The target was the mitochondrial-like chaperone protein ClpB4 from Brassica napus.

Target sequence: MNCFQWVQMRRVKNRLEENKIKLEYTQEAVDHLAQLGFDPNNGARPVKRVIEKIVKKEIANKVLKGEFAADDTILLDVDQTSNELVIKKLESDAPVEEMAA

Starting nanobody, numbered sequentially along the chain: QVQLVESGGGLVQAGGSLRLSCAASGSTSSIYAMGWYRQAPGKQRELVATIKPLEDTEYADSVKGRFTISRDNAKNTVYLQMNSLKPEDTAVYYCRHLTVRSGRRYDYWGQGTQVTVSS

Co-folded model of the target and the binder:
């Protein structure tokens, strides 16, 4: 099931790394993307298209607006209040150990 | 907050196997990385294995092929299956979780579980 998300999400991650930007995501975000790919409405779309439209375009727009710089880490998460995907800069006051970097 | 409890350590003969578990309690939403570290007497703590979403795993060279990290998201639990154990694997093993709340990273550690491998 998740190998499809692996391919598309890995592509986004690799392209960001070409620009020296890291991408991380929570399990909640991964689960949310999988659910969006099974929307029962007539507008239901494969997870690939959801990643392209929501994740890739939103990240690109924020990079163009200068919201992220080289060596930043982008976090893909779910806002608990709105239950929507959010794209934020992962905040850290000090270098984190290798597991997080 | 989050509390991590390791279990499954103990004494085992070389060549044997152990399975470590680390259960998280409290508010554990938005976990983006889990892992195991170990510290032998007189040595610095070292990374053993990590797991991130989409089964993105990474292992220290010294344990590749012998140890397997896995997770059960429904139980907020991470496991370390340790096979072909060697005396060099003797250490206190620590569980680590990285979580996110409001865009900030939080780092949680367990209290550790002793693994002793005899020859």

All structures and changes in binding described here were computational predictions, and none was measured.

## Variant 1: positions 53 and 104

With Pro53Thr in CDR2 and Arg104Ala in CDR3, the binder was expected to bind far less tightly than the starting design. Pro53 had rested against target Tyr25, Thr26 and Gln27, and Arg104 had formed a salt bridge with target Asp93. The variant could not be placed reliably on the target. Losing either the rigid ring or the charge may have been responsible, and neither change was kept.

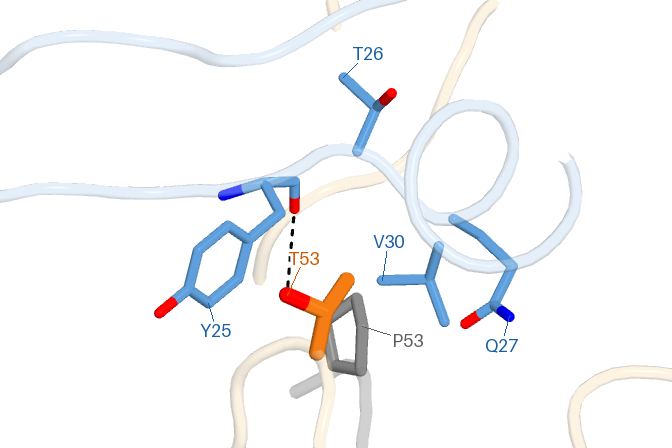
Pro53Thr beside target Tyr25, Thr26, Gln27 and Val30, with the old side chain in gray, the new one in orange and target residues in blue. In every panel, a dashed line is a polar contact in that particular model; the text follows the consensus of the predictions, so the two can differ.

## Variant 2: positions 30 and 56

Ser30Gly in CDR1 and Asp56Glu in CDR2 raised the predicted affinity, and this variant became the working design. Ser30 had leaned on target Thr26, whereas the glycine made a backbone hydrogen bond to target Glu28. Glu56 retained the salt bridge to target Lys13 and, probably through its extra methylene, also reached target Tyr25 for packing and hydrogen bonding. Framework Arg71 gained a hydrogen bond to target Gln27. Either change could have supplied the benefit.

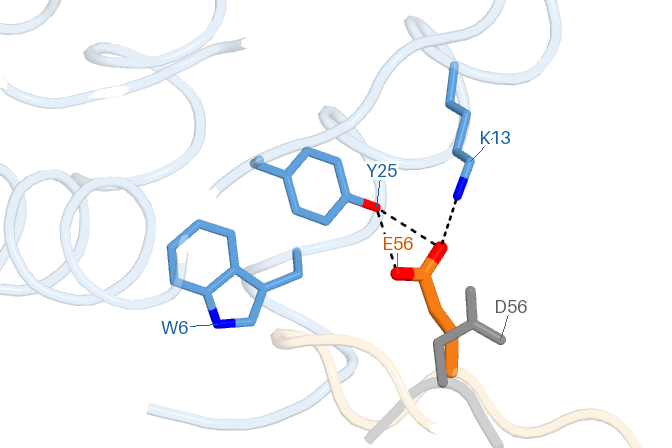
Asp56Glu with target Trp6, Lys13 and Tyr25.

## Variant 3: positions 32 and 105

For Tyr32Phe in CDR1 and Arg105Ile in CDR3, the predicted change in binding was a decrease, and both were discarded. Phe32 kept the tyrosine's contacts with target Glu24 and Leu90 and added Thr26 and Val96. Ile105 touched only target Leu90, whereas the arginine had also met Val96 and hydrogen-bonded to the backbone of Ala94. The loss of that long, polar side chain was a plausible cause, although the missing tyrosine hydroxyl may also have mattered.

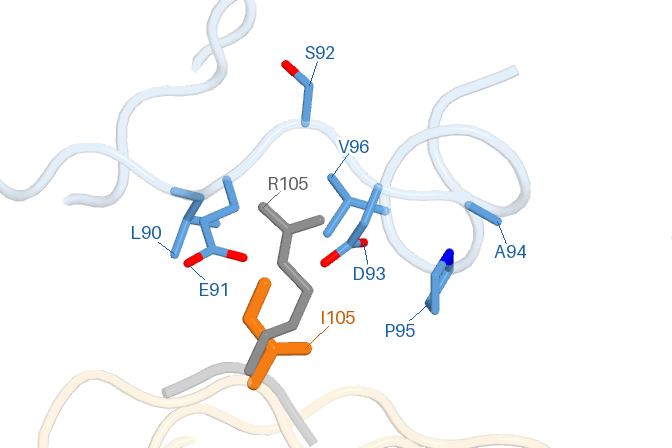
Arg105Ile with the target segment from Leu90 to Val96.

## Variant 4: positions 32 and 54

For Tyr32Arg and the CDR2 change Leu54Pro, the model expected binding to fall, so the working design stood. Arg32 formed a salt bridge with target Glu24 and still touched Leu90. Leu54 had lain among target Trp6, Met9, Tyr25 and Val30, but the shorter proline missed Met9. The binder shifted, and its Glu56 left target Tyr25. The new ion pair apparently did not make up for these disturbances.

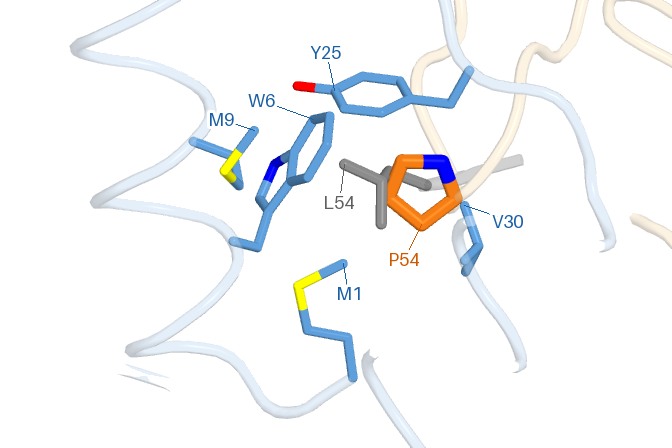
Leu54Pro with target Met1, Trp6, Met9, Tyr25 and Val30.

## Variant 5: positions 29 and 100

Once the binder acquired Ser29Gly in CDR1 and Val100Leu in CDR3, the complex was predicted to be far less stable, and the pair was dropped. Ser29 had only grazed target Glu28, while Val100 had sat against target Leu75 and Leu90. No dependable binding arrangement emerged, so crowding by the leucine and loosening of CDR1 by the glycine remained conjectures.

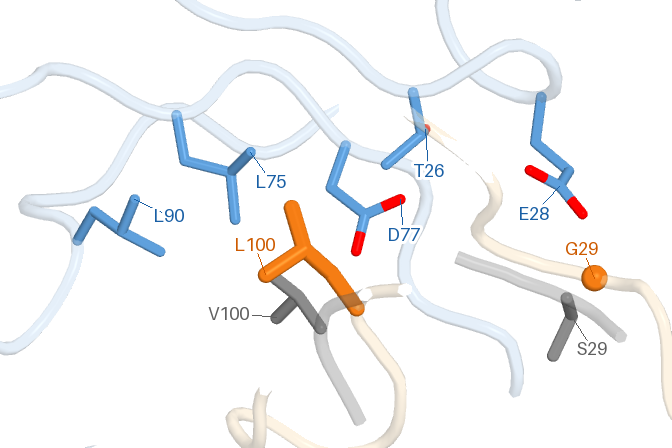
Val100Leu and Ser29Gly with target Thr26, Glu28, Leu75, Asp77 and Leu90.

## Variant 6: positions 55 and 58

The predicted consequence of Glu55Asp and Glu58Gln, both in CDR2, was strengthened binding, and both entered the working design. Position 55 had no persistent target contact before or after. Gln58, unlike the glutamate, touched the target's terminal Ala101. Removing a negative charge near the acidic C-terminal tail may have helped, but this small contact explained little by itself.

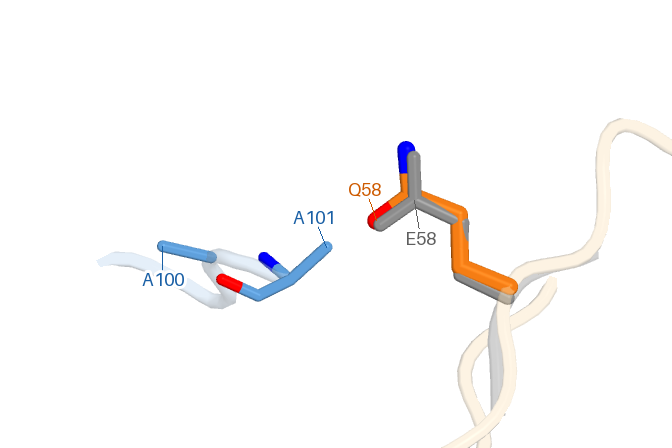
Glu58Gln with target Ala100 and Ala101.

## Variant 7: positions 32 and 33

With Tyr32Arg and Ala33Lys in CDR1, the binder was expected to bind less tightly, and neither change was retained. Arg32 again paired with target Glu24 and exchanged Leu90 for Leu75, while Lys33 lost the alanine's contact with target Met99. The binder moved, and its Lys52 no longer formed a salt bridge with Glu24. The arginine may therefore have merely replaced an existing ion pair.

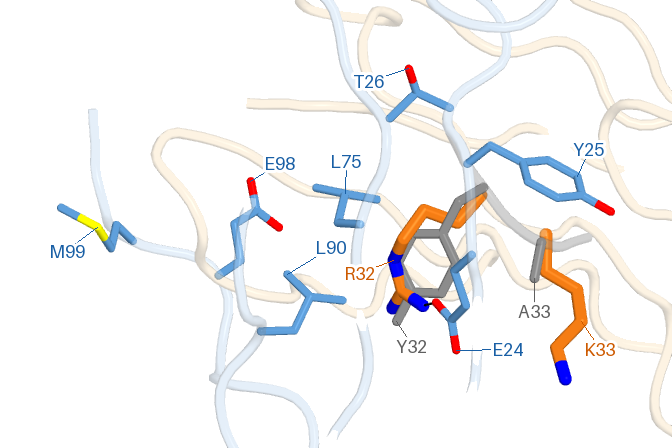
Tyr32Arg and Ala33Lys with target residues including Glu24, Leu75, Leu90 and Met99.

## Variant 8: positions 33 and 100

Ala33Leu and Val100Ile lowered the predicted affinity sharply and were set aside. Ile100 kept the valine's contacts with target Leu75 and Leu90 and added Thr26. However, Leu33 did not preserve the contact with target Met99, which also parted from binder Arg96 and Leu98, and binder Glu56 stopped packing against target Tyr25. Extra bulk at either position may have disturbed the fit.

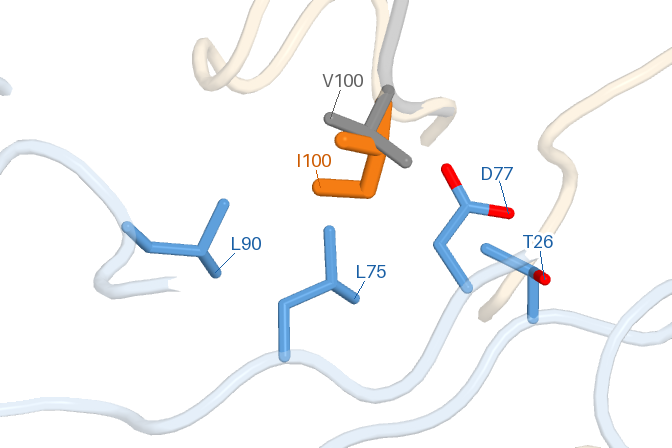
Val100Ile with target Thr26, Leu75, Asp77 and Leu90.

## Variant 9: positions 32 and 107

For Tyr32Ser and the CDR3 change Asp107Asn, the predicted change in binding was a large decrease, leaving the working design unaltered. Asn107 touched target Val96 as the aspartate had. Ser32, however, merely brushed target Glu24 and Tyr25 and no longer reached Leu90. Binder Arg105 also replaced Lys52 as the salt-bridge partner of Glu24. Removal of the aromatic ring seemed the likelier cause, though it was not tested alone.

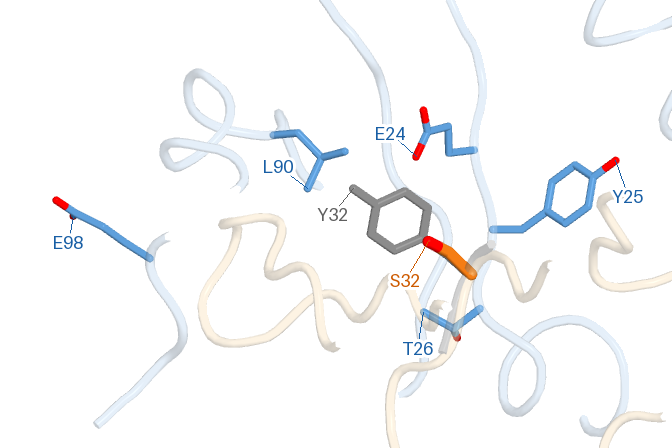
Tyr32Ser with target Glu24, Tyr25, Thr26, Leu90 and Glu98.

## Variant 10: position 107

For Asp107Thr alone, the model expected binding to hold at about the same level, and the change was not adopted. The threonine left target Val96 and came only marginally into contact with Asp93. As the binder shifted, its Arg105 gained a salt bridge to Asp93 and contacts with target Met99 were lost. A negative charge at position 107 thus appeared dispensable.

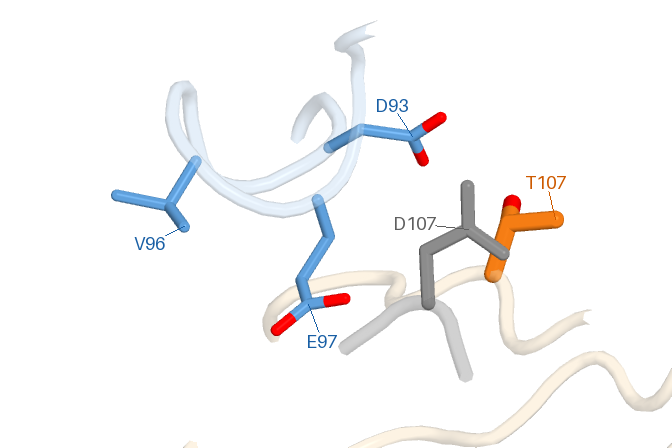
Asp107Thr with target Asp93, Val96 and Glu97.

## Variant 11: positions 29 and 30

When the binder carried Ser29Tyr and Gly30Ser in CDR1, the complex was predicted to be much less stable, and both changes were rejected. Tyr29 made no more contact with target Glu28 than the serine had. Ser30 replaced the glycine's backbone hydrogen bond with hydrogen bonds to target Glu28 and Asp77 and contact with Thr26. These local gains came with a displaced binder and lost packing against target Tyr25 and Met99, which may have outweighed them.

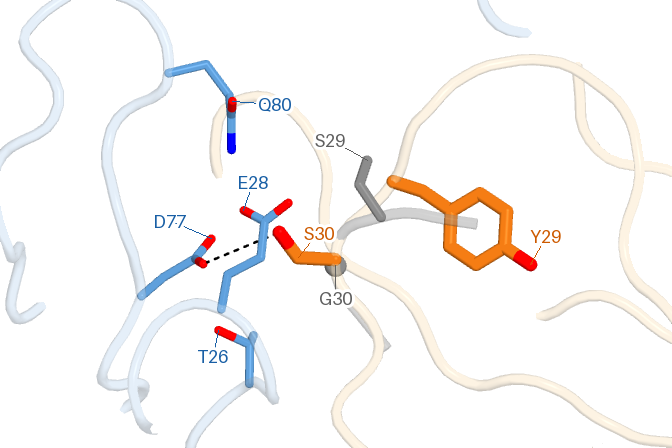
Gly30Ser and Ser29Tyr with target Thr26, Glu28, Asp77 and Gln80.

## Variant 12: positions 56 and 105

The predicted consequence of Glu56Asp and Arg105Met was greatly weakened binding, so neither was carried forward. Glu56 had engaged target Lys13 and Tyr25. Arg105 had lain along target Leu90 and Val96, hydrogen-bonded to the backbone of Glu91 and paired with Glu98. The variant's position on the target was uncertain. Because the starting design had accommodated Asp56, suspicion fell more on methionine, which could not reproduce the arginine's polar interactions.

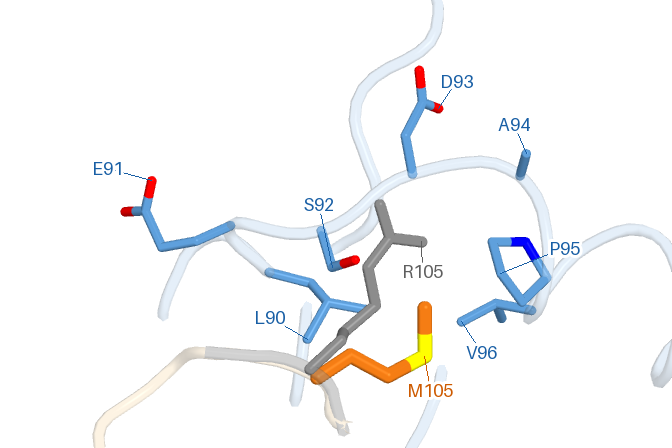
Arg105Met with the target segment from Leu90 to Val96.

## Variant 13: position 100

With Val100Ala alone, the binder was expected to bind more tightly, and this became the working design. The alanine kept contact with target Leu75 but gave up Leu90. Binder Arg105 gained a backbone-to-backbone hydrogen bond with target Glu91 and a hydrogen bond to Ser92, and framework Tyr37 met target Glu97, although binder Arg104 lost its salt bridge to Glu91. The smaller side chain probably let CDR3 settle against the target loop, consistent with the poor results of the variants carrying leucine or isoleucine here.

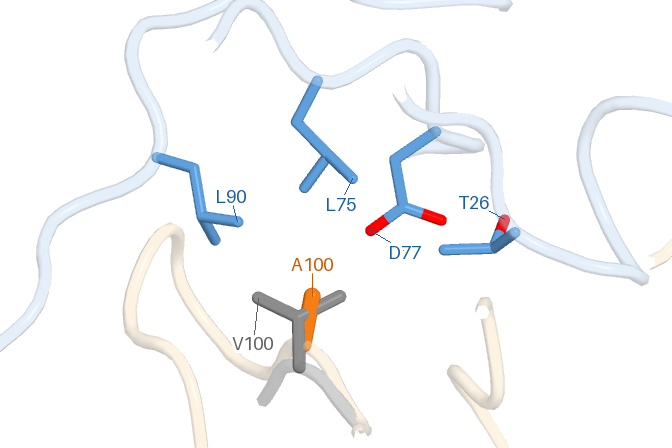
Val100Ala with target Thr26, Leu75, Asp77 and Leu90.

## Variant 14: positions 31 and 32

Ile31Leu and Tyr32Trp in CDR1 lowered the predicted affinity and were not kept. Leu31 preserved the main-chain hydrogen bond with target Gln27. Trp32 retained target Glu24 and Leu90 and extended to Leu75, which binder Ala100 ceased to touch. Contacts with target Glu97 were also lost. The larger ring may have competed with CDR3 for the same surface.

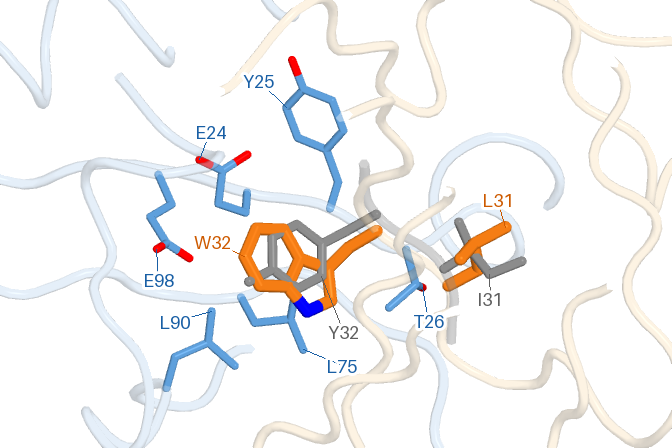
Tyr32Trp and Ile31Leu with target residues including Glu24, Thr26, Leu75 and Leu90.

## Variant 15: positions 30 and 31

For Gly30Ser and Ile31Pro, the predicted change in binding was a decrease, and the working design was retained. Ser30 rested against target Thr26 and Glu28 and hydrogen-bonded to the backbone of Gln27 and Glu28, while Pro31 kept the main-chain bond to Gln27. Farther away, binder Tyr37 left target Glu97 and binder Arg105 lost its salt bridge to target Glu98. The local contacts did not explain the decline, though both changes would restrict the CDR1 backbone.

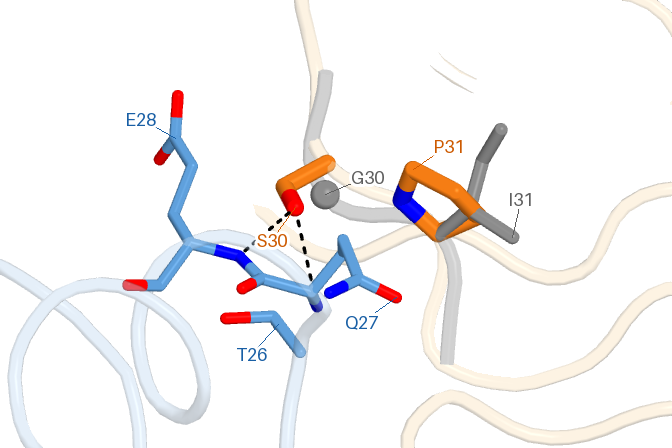
Gly30Ser and Ile31Pro with target Thr26, Gln27 and Glu28.

## Variant 16: positions 54 and 103

For Leu54Ile in CDR2 and Gly103Ser in CDR3, the model expected binding to stay roughly level, and neither was adopted. Ile54 remained against target Trp6, Tyr25 and Val30, trading Met9 for Arg10. Ser103 kept the glycine's main-chain hydrogen bond with target Glu91. The binder shifted, its Arg104 regained a salt bridge to Glu91, and its Glu56 lost packing against Tyr25. Both changes seemed to preserve the essential role of their positions.

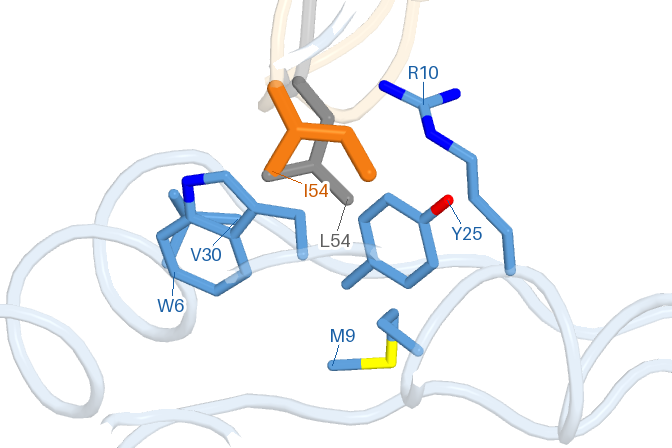
Leu54Ile with target Trp6, Met9, Arg10, Tyr25 and Val30.

## Variant 17: positions 28 and 107

Once the binder acquired Thr28Ile in CDR1 and Asp107Glu in CDR3, the complex was predicted to be more stable, and both changes were kept. Neither position contacted the target consistently before or after. Binder Arg105 gained hydrogen bonds to target Thr73 and the backbone of Glu91, while binder Arg104 came to rest against Glu91 and lost its salt bridge to Asp93. Any benefit was presumably indirect and could not be assigned to one change.

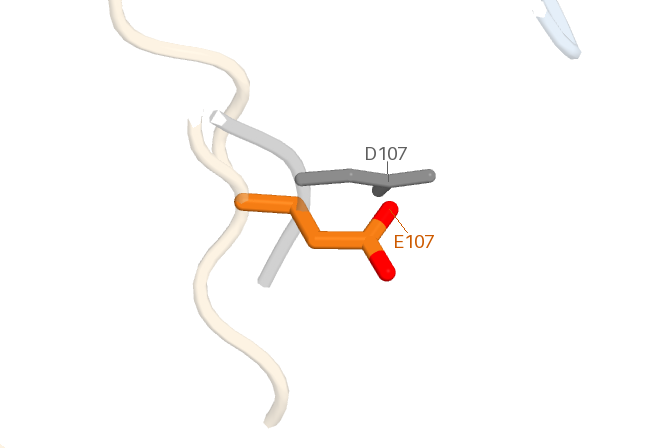
Asp107Glu, with no target residue close enough to be drawn.

## The final design and the target's preferences

Variant 17 was the best design overall. It carried Thr28Ile, Ser30Gly, Glu55Asp, Asp56Glu, Glu58Gln, Val100Ala and Asp107Glu, had a confidently modelled interface, and was predicted to bind far better than the starting nanobody.

Final sequence: QVQLVESGGGLVQAGGSLRLSCAASGSISGIYAMGWYRQAPGKQRELVATIKPLDETQYADSVKGRFTISRDNAKNTVYLQMNSLKPEDTAVYYCRHLTARSGRRYEYWGQGTQVTVSS

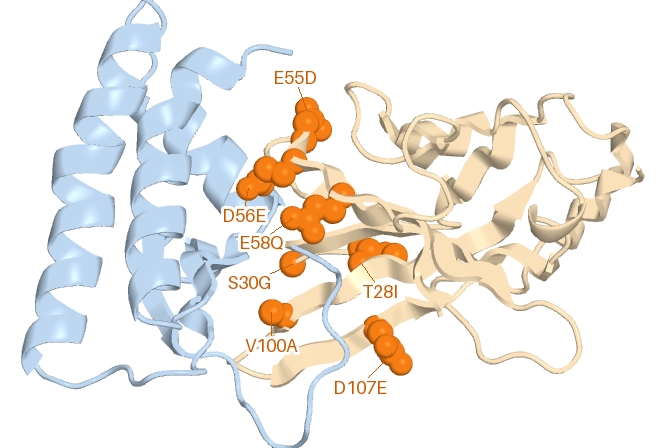
The final complex, with the target in pale blue, the binder in pale orange and the side chains that differ from the start as orange spheres.

The predictions favored a binder that gripped the target from Glu24 to Glu28 together with the neighboring hydrophobic surfaces. In CDR2, this meant Pro53 against target Tyr25 to Gln27 and a branched aliphatic residue at position 54 against target Trp6, Tyr25 and Val30. These were flanked by binder Lys52, paired with target Glu24, and Glu56, long enough to reach both target Lys13 and Tyr25. In CDR1, the favored arrangement was Gly30 and the backbone of residue 31 hydrogen-bonding to target Glu28 and Gln27, with Tyr32 against target Glu24 and Leu90. In CDR3, it was a small residue at position 100 beside target Leu75, a main-chain bond from position 103 to target Glu91, and Arg105 combining packing on target Leu90 with hydrogen bonding.

The predictions disfavored variants that added bulk at binder positions 33 or 100, replaced Tyr32, restored serine at position 30, or put a hydrophobic residue in place of Arg105. Most of this evidence came from paired changes, and only the benefit of Ala100 and the tolerance of Thr107 were isolated. Additional local contacts were repeatedly insufficient when interactions elsewhere in the interface were lost.